# A nanobody against the flavodoxin family protein BilS

The starting design is a 116-residue nanobody with no settled position on its target, BilS, a flavodoxin family protein from Neglectibacter timonensis. Every structure and outcome here comes from computation, and none has been checked by experiment.

Target sequence: MKAYKYSIVYSSRTGNTEFLARAIREALPQESCEYFGPAERRALKSSLLFIGFWTDKGACDSDTSLFLNAVHNKRIFLFGTAGFSGNDSYYEAILTQVKELIDPSNRILGAFLCQGKMPAPVRRRYEELLRQNPGDSKVRQLLENFDRAADHPNAADCEALLRCVEQALKKF

Starting nanobody: QVQLQESGGGLVQAGGSLRLSCVASGRTDDLKSFVWFRQAPGKERKFVAAIRDGGTYYAESVKGRFTISRDNAKNTVHLQMNSLKPEDTAVYYCHSIDDLLPQVYWGKGTQVTVSS

The two are predicted to dock like this:
């Protein structure tokens, strides 16, 4: 594997995406990490960027959107969290929208999404939907998903993330 | 249940203009982003334009010619297409992702044909 320098940039509201970012840093050579933290111009000195977001409004959060405007001529690995357990078409749709924010001068080496714990207002919204239609089994499943999401991201999510990172680095 | 319905397609000569509309119906409160894709015969779907709270985004091939906009009062998203070229010929699809449920929505598409 070719020697390289990298930066890890992440946006995290509840710690979900930060947890994933720390797993990447622990798996890679520490001396090669030029920046670790929230979006900042300092991170742009690296040719390889790990960019972590949380899902907001069907795409990435606004801090990540803003940072991506400044990213050019880089190799990128995207990682992030969403509130729902793996639905391949759903995660693929989110990633498609995030990738459209990335200037074509960049090369995307890989991407990863996993479930992360959701904010309490989402549960209240589901409870209201269930109150309006108590027999709705779909909404009951969403409540179960909300409660299950509290256990994510976890060690298995990190293992899956690091497998994706390993594959992406083969392309670097 | 959410439905997306496109309209405004048709036949137009090169250099002309069309305005596409996408009307969202059903439970639309959590549709925070809308995307136009297009698909030429035998080709894969390609991104055209997107609108979300953080702004508007365009494919390089349409930048400066197409404008996406949203009328929240009517739950409608528009794509104003100016300076049309034969290469813009495609079925145009409206697309959205639910912010509350793990659901992806596609319209049935509207045909745009640009003659030289």
């Amino acid at each position: 594997m070719k020697a390289y320098k990298y930066s890890i940039v992440y946006s995290s509201r509840t710690g979900n995406t930060e947890f994933l970012a720390r797993a990447i840093r622990e798996a890679l050579p520490q001396e090669s990490c030029e920046y670790f933290g929230p979006a900042e111009r300092r991170a742009l000195k690296s040719s390889l960027l790990f960019i972590g977001f949380w899902t907001d409004k069907g795409a990435c959060d606004s801090d990540t959107s803003l940072f991506l405007n400044a990213v050019h001529n880089k190799r990128i690995f995207l990682f992030g969290t969403a509130g729902f357990s793996g639905n391949d078409s759903y995660y693929e749709a989110i990633l498609t929208q995030v990738k459209e924010l990335i200037d074509p001068s960049n090369r995307i080496l890989g991407a990863f999404l996993c479930q992360g714990k959701m904010p309490a207002p989402v549960r209240r919204r589901y409870e209201e939907l269930l109150r309006q239609n108590p027999g709705d089994s779909k909404v009951r499943q969403l409540l179960e998903n909300f409660d299950r999401a509290a256990d994510h991201p976890n060690a298995a999510d990190c293992e899956a993330l690091l497998r994706c990172v390993e594959q992406a680095l083969k392309k670097f | 249940q959410v439905q997306l319905q496109e309209s405004g397609g048709g036949l137009v000569q090169a250099g002309g203009s069309l305005r596409l509309s996408c009307v969202a119906s059903g439970r639309t409160d959590d549709l925070k982003s809308f995307v136009w894709f297009r698909q030429a015969p035998g080709k894969e779907r390609k991104f055209v334009a997107a609108i979300r709270d953080g702004g508007t985004y365009y494919a390089e091939s349409v930048k400066g010619r197409f404008t996406i906009s949203r009328d929240n009062a009517k739950n409608t998203v528009h794509l104003q297409m100016n300076s049309l070229k034969p290469e813009d010929t495609a079925v145009y699809y409206c697309h959205s992702i639910d912010d509350l449920l793990p659901q992806v929505y596609w319209g049935k598409g509207t045909q745009v044909t640009v003659s030289s």

Residues are numbered sequentially along each chain, without an antibody numbering scheme. Changes are always in the nanobody, and each mutant is built on the best design so far and compared with it.

## The CDR3 loop

The first mutant carries D99->E, which lengthens an acidic CDR3 side chain by one carbon. With the nanobody's placement uncertain, D99 has no known partner. The mutant ranks lower and is set aside. Its placement is also uncertain, so no contact explains the result.

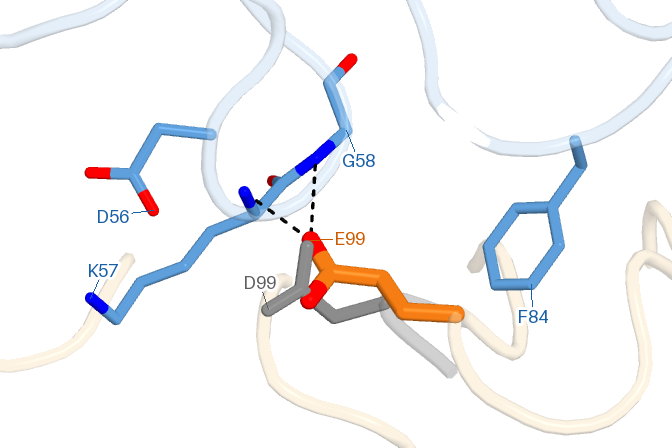
The D99->E change near target D56, K57, G58 and F84, with the old side chain in gray, the new one in orange and target residues in blue. Dashes in these pictures mark polar contacts in a single prediction; only those that persist from model to model count as bonds in the text.

The next mutant pairs D99->E with V104->L, enlarging a second CDR3 residue that has no defined contacts. It is inferior by the score, and neither change is kept. The nanobody still has no reliable position, and the leucine evidently does not make up for the glutamate.

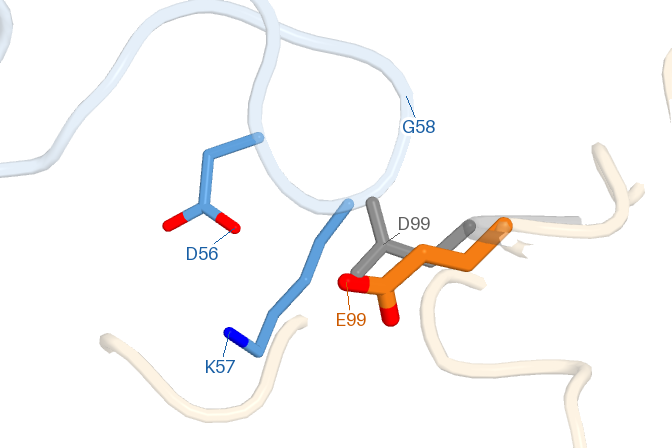
The D99->E change near target D56, K57 and G58.

P102->N replaces a rigid CDR3 proline, also without an established partner, with a more flexible polar residue. Predicted binding is reduced, so the proline stays. The model remains too uncertain to show why.

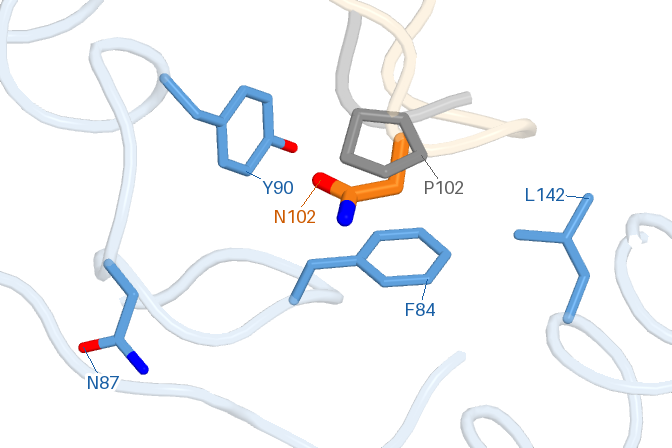
The P102->N change near target F84, N87, Y90 and L142.

## Positions in CDR2, CDR3 and CDR1

In CDR2, G55->R puts a long, positively charged side chain on a glycine with no assignable contacts. The mutant ranks higher and becomes the best design so far. The nanobody now adopts a credible position, with its R55 grazing target L66 and N69. Such light contact hardly explains the gain. One possibility is that replacing a flexible glycine steadies the loop.

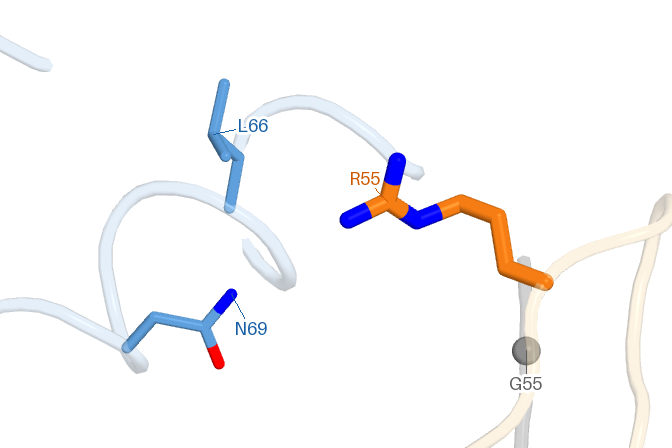
The G55->R change beside target L66 and N69.

The following mutant combines R55->G with Q103->M in CDR3. Beforehand, R55 brushes target L66 and N69, and Q103 brushes target Y90. The pair is predicted to diminish binding greatly, and both changes are discarded. The nanobody loses its defined placement. This fits a role for R55, although the methionine may share responsibility.

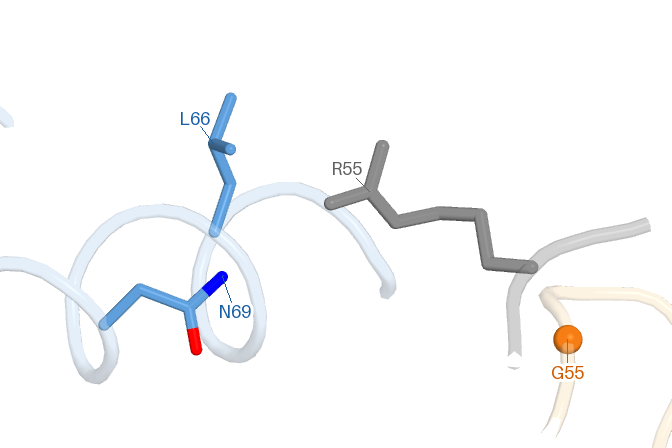
The R55->G change beside target L66 and N69.

In CDR1, S33->N alters a serine that hydrogen bonds to the backbone of target K57. Predicted binding improves, and N33 is carried forward. The asparagine keeps that bond, rests against target K57 and adds a hydrogen bond to target Q97. Its longer amide side chain, which can both donate and accept hydrogen bonds, probably helps by linking a target loop to a neighbouring helix. The gain comes even though nanobody D53 now lies near the similarly charged target D56.

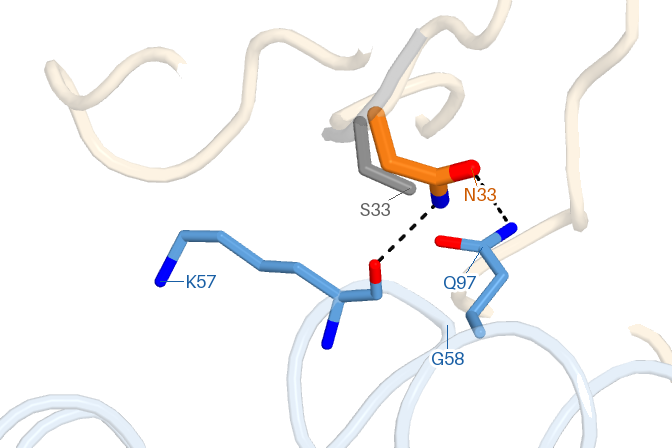
The S33->N change with target K57, G58 and Q97.

## CDR3 and the helix bearing target Y126

Two CDR3 changes come together in D98->N and L100->F. D98 only skims target Y90, while L100 lies against target R125 and Y126 and hydrogen bonds to Y126 through its backbone. This mutant is inferior by the score and is dropped. N98 still skims Y90. F100 keeps the leucine's contacts and also reaches target V122 and L129, and nanobody D53 is no longer close to target D56. These contacts look favorable and do not explain the decline, which cannot be assigned to either change alone.

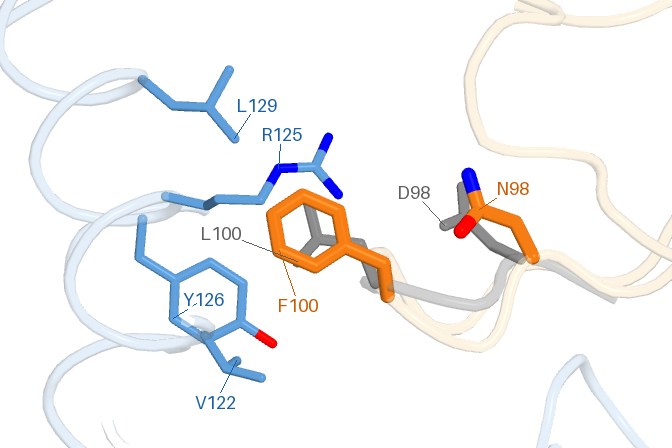
The L100->F and D98->N mutant, with target V122, R125, Y126 and L129.

L100->S puts a small polar residue in place of the same leucine that lies against target R125 and Y126. The mutant ranks far lower, and the leucine is retained. S100 makes only glancing contact with target F84, Y126 and L142. The backbone hydrogen bond to Y126 is gone, as is a salt bridge from nanobody D30 to target R125. Nanobody D99 gains a bond to the backbone of target G58, and D53 moves away from target D56, but these do not compensate. Position 100 probably needs hydrophobic bulk to hold the loop against this helix.

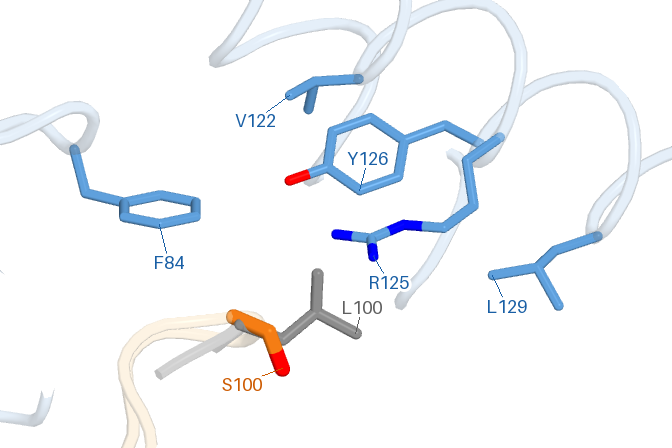
The L100->S change with target F84, V122, R125, Y126 and L129.

Another mutant joins L100->F with P102->G. The leucine sits against target R125 and Y126, and the proline against target F84, Y90 and L142. Together the changes are predicted to boost binding greatly, and both enter the best design so far. F100 again spans target V122, R125, Y126 and L129 and keeps the backbone hydrogen bond. G102 has only faint contact with F84 and Y90, and nanobody L101 loses its packing against target L142. Meanwhile nanobody D99 gains hydrogen bonds to target Y90 and the backbone of G58, and D53 is no longer near target D56.

F100 touches the same residues here as it does alongside N98, with the opposite outcome, so the accompanying change matters. Glycine may let CDR3 relax into a shape that suits both F100 and D99, but neither change is tested alone.

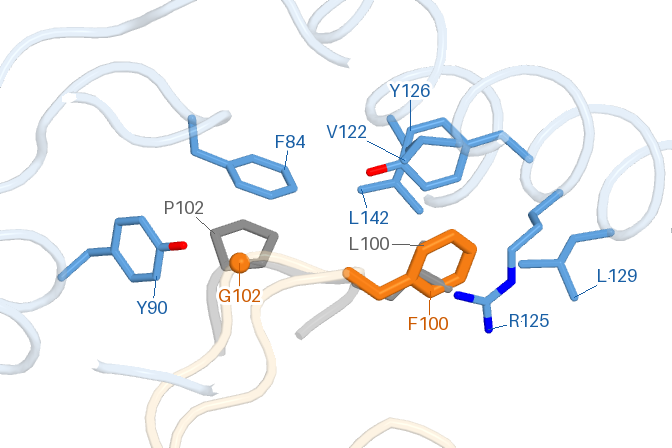
The L100->F and P102->G changes with target F84, Y90, V122, R125, Y126, L129 and L142.

## CDR1 and CDR2 around target K57, Q97 and L101

In CDR2, Y57->L exchanges an aromatic ring that leans on target L101 for a smaller aliphatic group. Predicted binding is essentially unchanged, and the tyrosine stays. The leucine contacts target L101 and E100, which suggests that this spot accepts a nonpolar surface without requiring a ring.

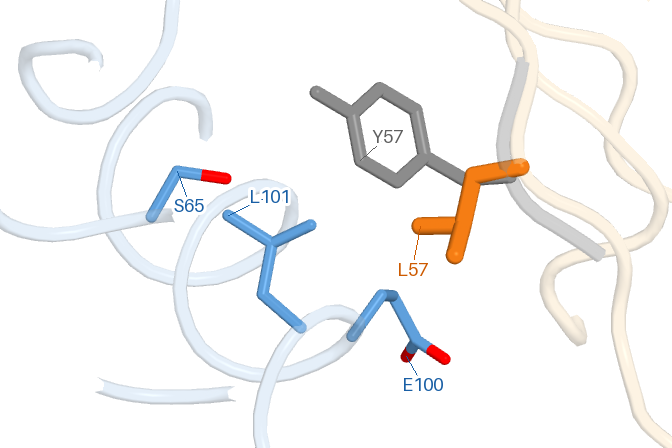
The Y57->L change with target S65, E100 and L101.

N33->S shortens the CDR1 residue that lies against target K57 and hydrogen bonds to both its backbone and target Q97. The mutant ranks lower, so N33 remains. Serine keeps only the backbone bond. Asparagine has now outranked serine in two backgrounds, which supports the inference that its extra reach matters.

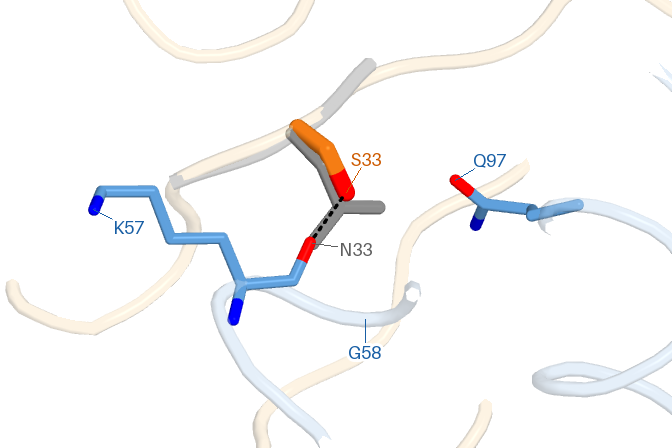
The N33->S change with target K57, G58 and Q97.

R52->L alters a CDR2 arginine that rests on target A59 and hydrogen bonds to target Q97. Predicted binding falls sharply, and the arginine is kept. The leucine loses both contacts and meets target L101 instead, while nanobody D99 gains contact with target K57. Leucine is shorter than arginine and its side chain cannot form hydrogen bonds, so the broken link between A59 and Q97 is the likely cost.

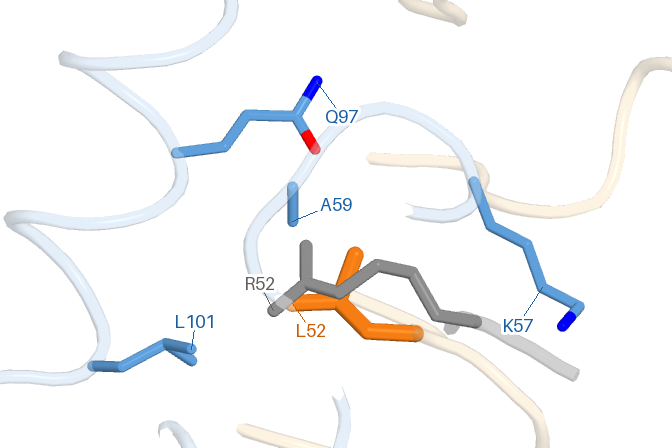
The R52->L change with target K57, A59, Q97 and L101.

R52->G and D53->P alter that arginine, with its contacts to target A59 and Q97, together with an aspartate that touches target K57 and forms a salt bridge with it. The mutant is far inferior by the score and goes no further. Neither new residue holds a consistent contact. Nanobody N33 loses its packing against target K57, and D99 loses its bond to target Y90. CDR2 appears to shift, with R55 touching target S62 and both R55 and Y57 hydrogen bonding to target S65. Losing R52 could account for much of the decline, so the separate importance of D53 remains unknown.

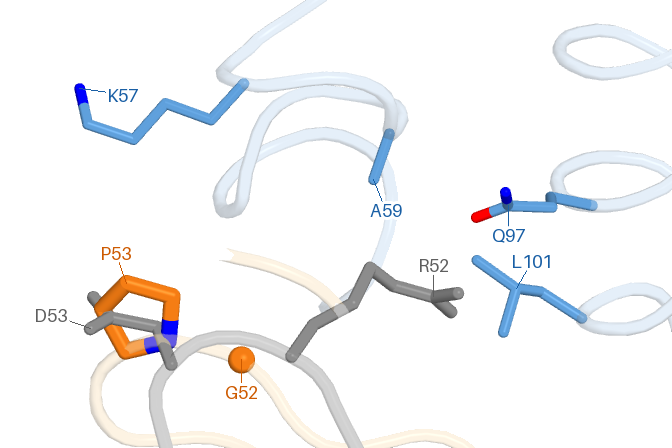
The R52->G and D53->P changes with target K57, A59, Q97 and L101.

## The target's T55 to G58 stretch and the surface near F84

One mutant combines Y57->K in CDR2 with D99->E in CDR3. Y57 leans on target L101, while D99 hydrogen bonds to target Y90 and to the backbone of target K57 and G58. The mutant is superior by the score, and both changes are carried forward. The nanobody's new K57 still contacts target L101, presumably through its hydrocarbon stem. E99 gives up the Y90 bond but lies along target T55, D56 and K57, hydrogen bonding to the backbone of D56, K57 and G58.

The longer side chain may fit this loop well enough to offset the nearby negative charge of target D56, although the lysine could also be responsible for the gain. D99->E ranks lower in the starting design, so any benefit from it seems to depend on the surrounding residues.

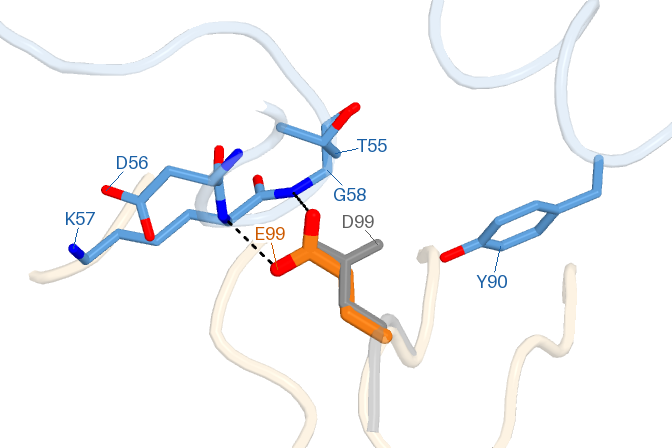
The D99->E change with target T55, D56, K57, G58 and Y90.

In CDR3, L101->R places a charge on a residue that only brushes target F84 and L142. The mutant ranks about the same, and the leucine is retained. The arginine lightly touches target F84, L129 and L142, and nanobody R27 is no longer near the positive charge of target R125. With so little contact from either side chain, the position probably contributes little.

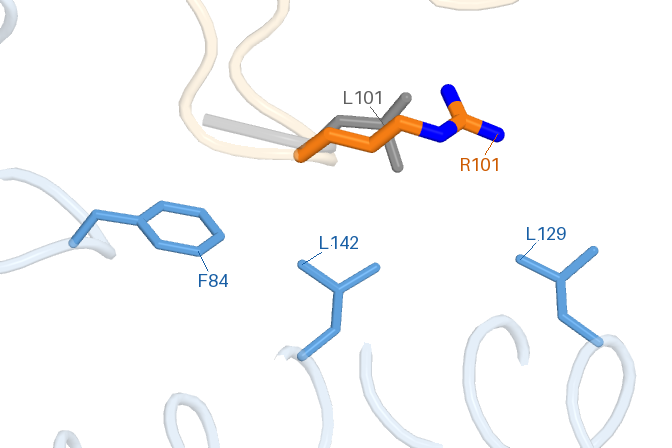
The L101->R change with target F84, L129 and L142.

## The resulting complex

The best design overall carries S33->N, G55->R, Y57->K, D99->E, L100->F and P102->G. It ranks far higher than the starting design, and its interface is predicted with confidence.

Final nanobody: QVQLQESGGGLVQAGGSLRLSCVASGRTDDLKNFVWFRQAPGKERKFVAAIRDGRTKYAESVKGRFTISRDNAKNTVHLQMNSLKPEDTAVYYCHSIDEFLGQVYWGKGTQVTVSS

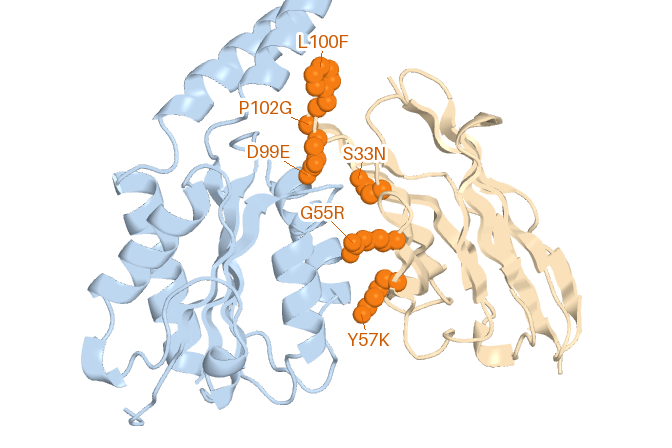
The final complex, with the target in pale blue, the nanobody in pale orange and side chains that differ from the start as orange spheres.

## What BilS wants from a binder

The predictions favor a large hydrophobic residue at nanobody position 100, lying on the target helix that carries V122, R125, Y126 and L129. Phenylalanine does best there in company with G102. Nearby, nanobody D30 forms a salt bridge with target R125.

They also favor polar side chains long enough to link the target's loop around K57 to its Q97, as nanobody N33 and R52 do. An acidic residue at position 99 hydrogen bonds to that loop's backbone, with glutamate favored in the later design alongside lysine at position 57. Arginine is preferred to glycine at position 55, despite making little contact.

Nanobody I97 and V104 cover target Y90 and A93, while V35, F37 and F47 meet target Q97, T96 and E100, respectively. None of these is changed on its own, so their individual value is untested. Positions 57 and 101 appear tolerant of different side chains.

The predictions argue against serine at position 100 or 33, against leucine or glycine in place of R52, and against assuming that a change will behave the same way in every background.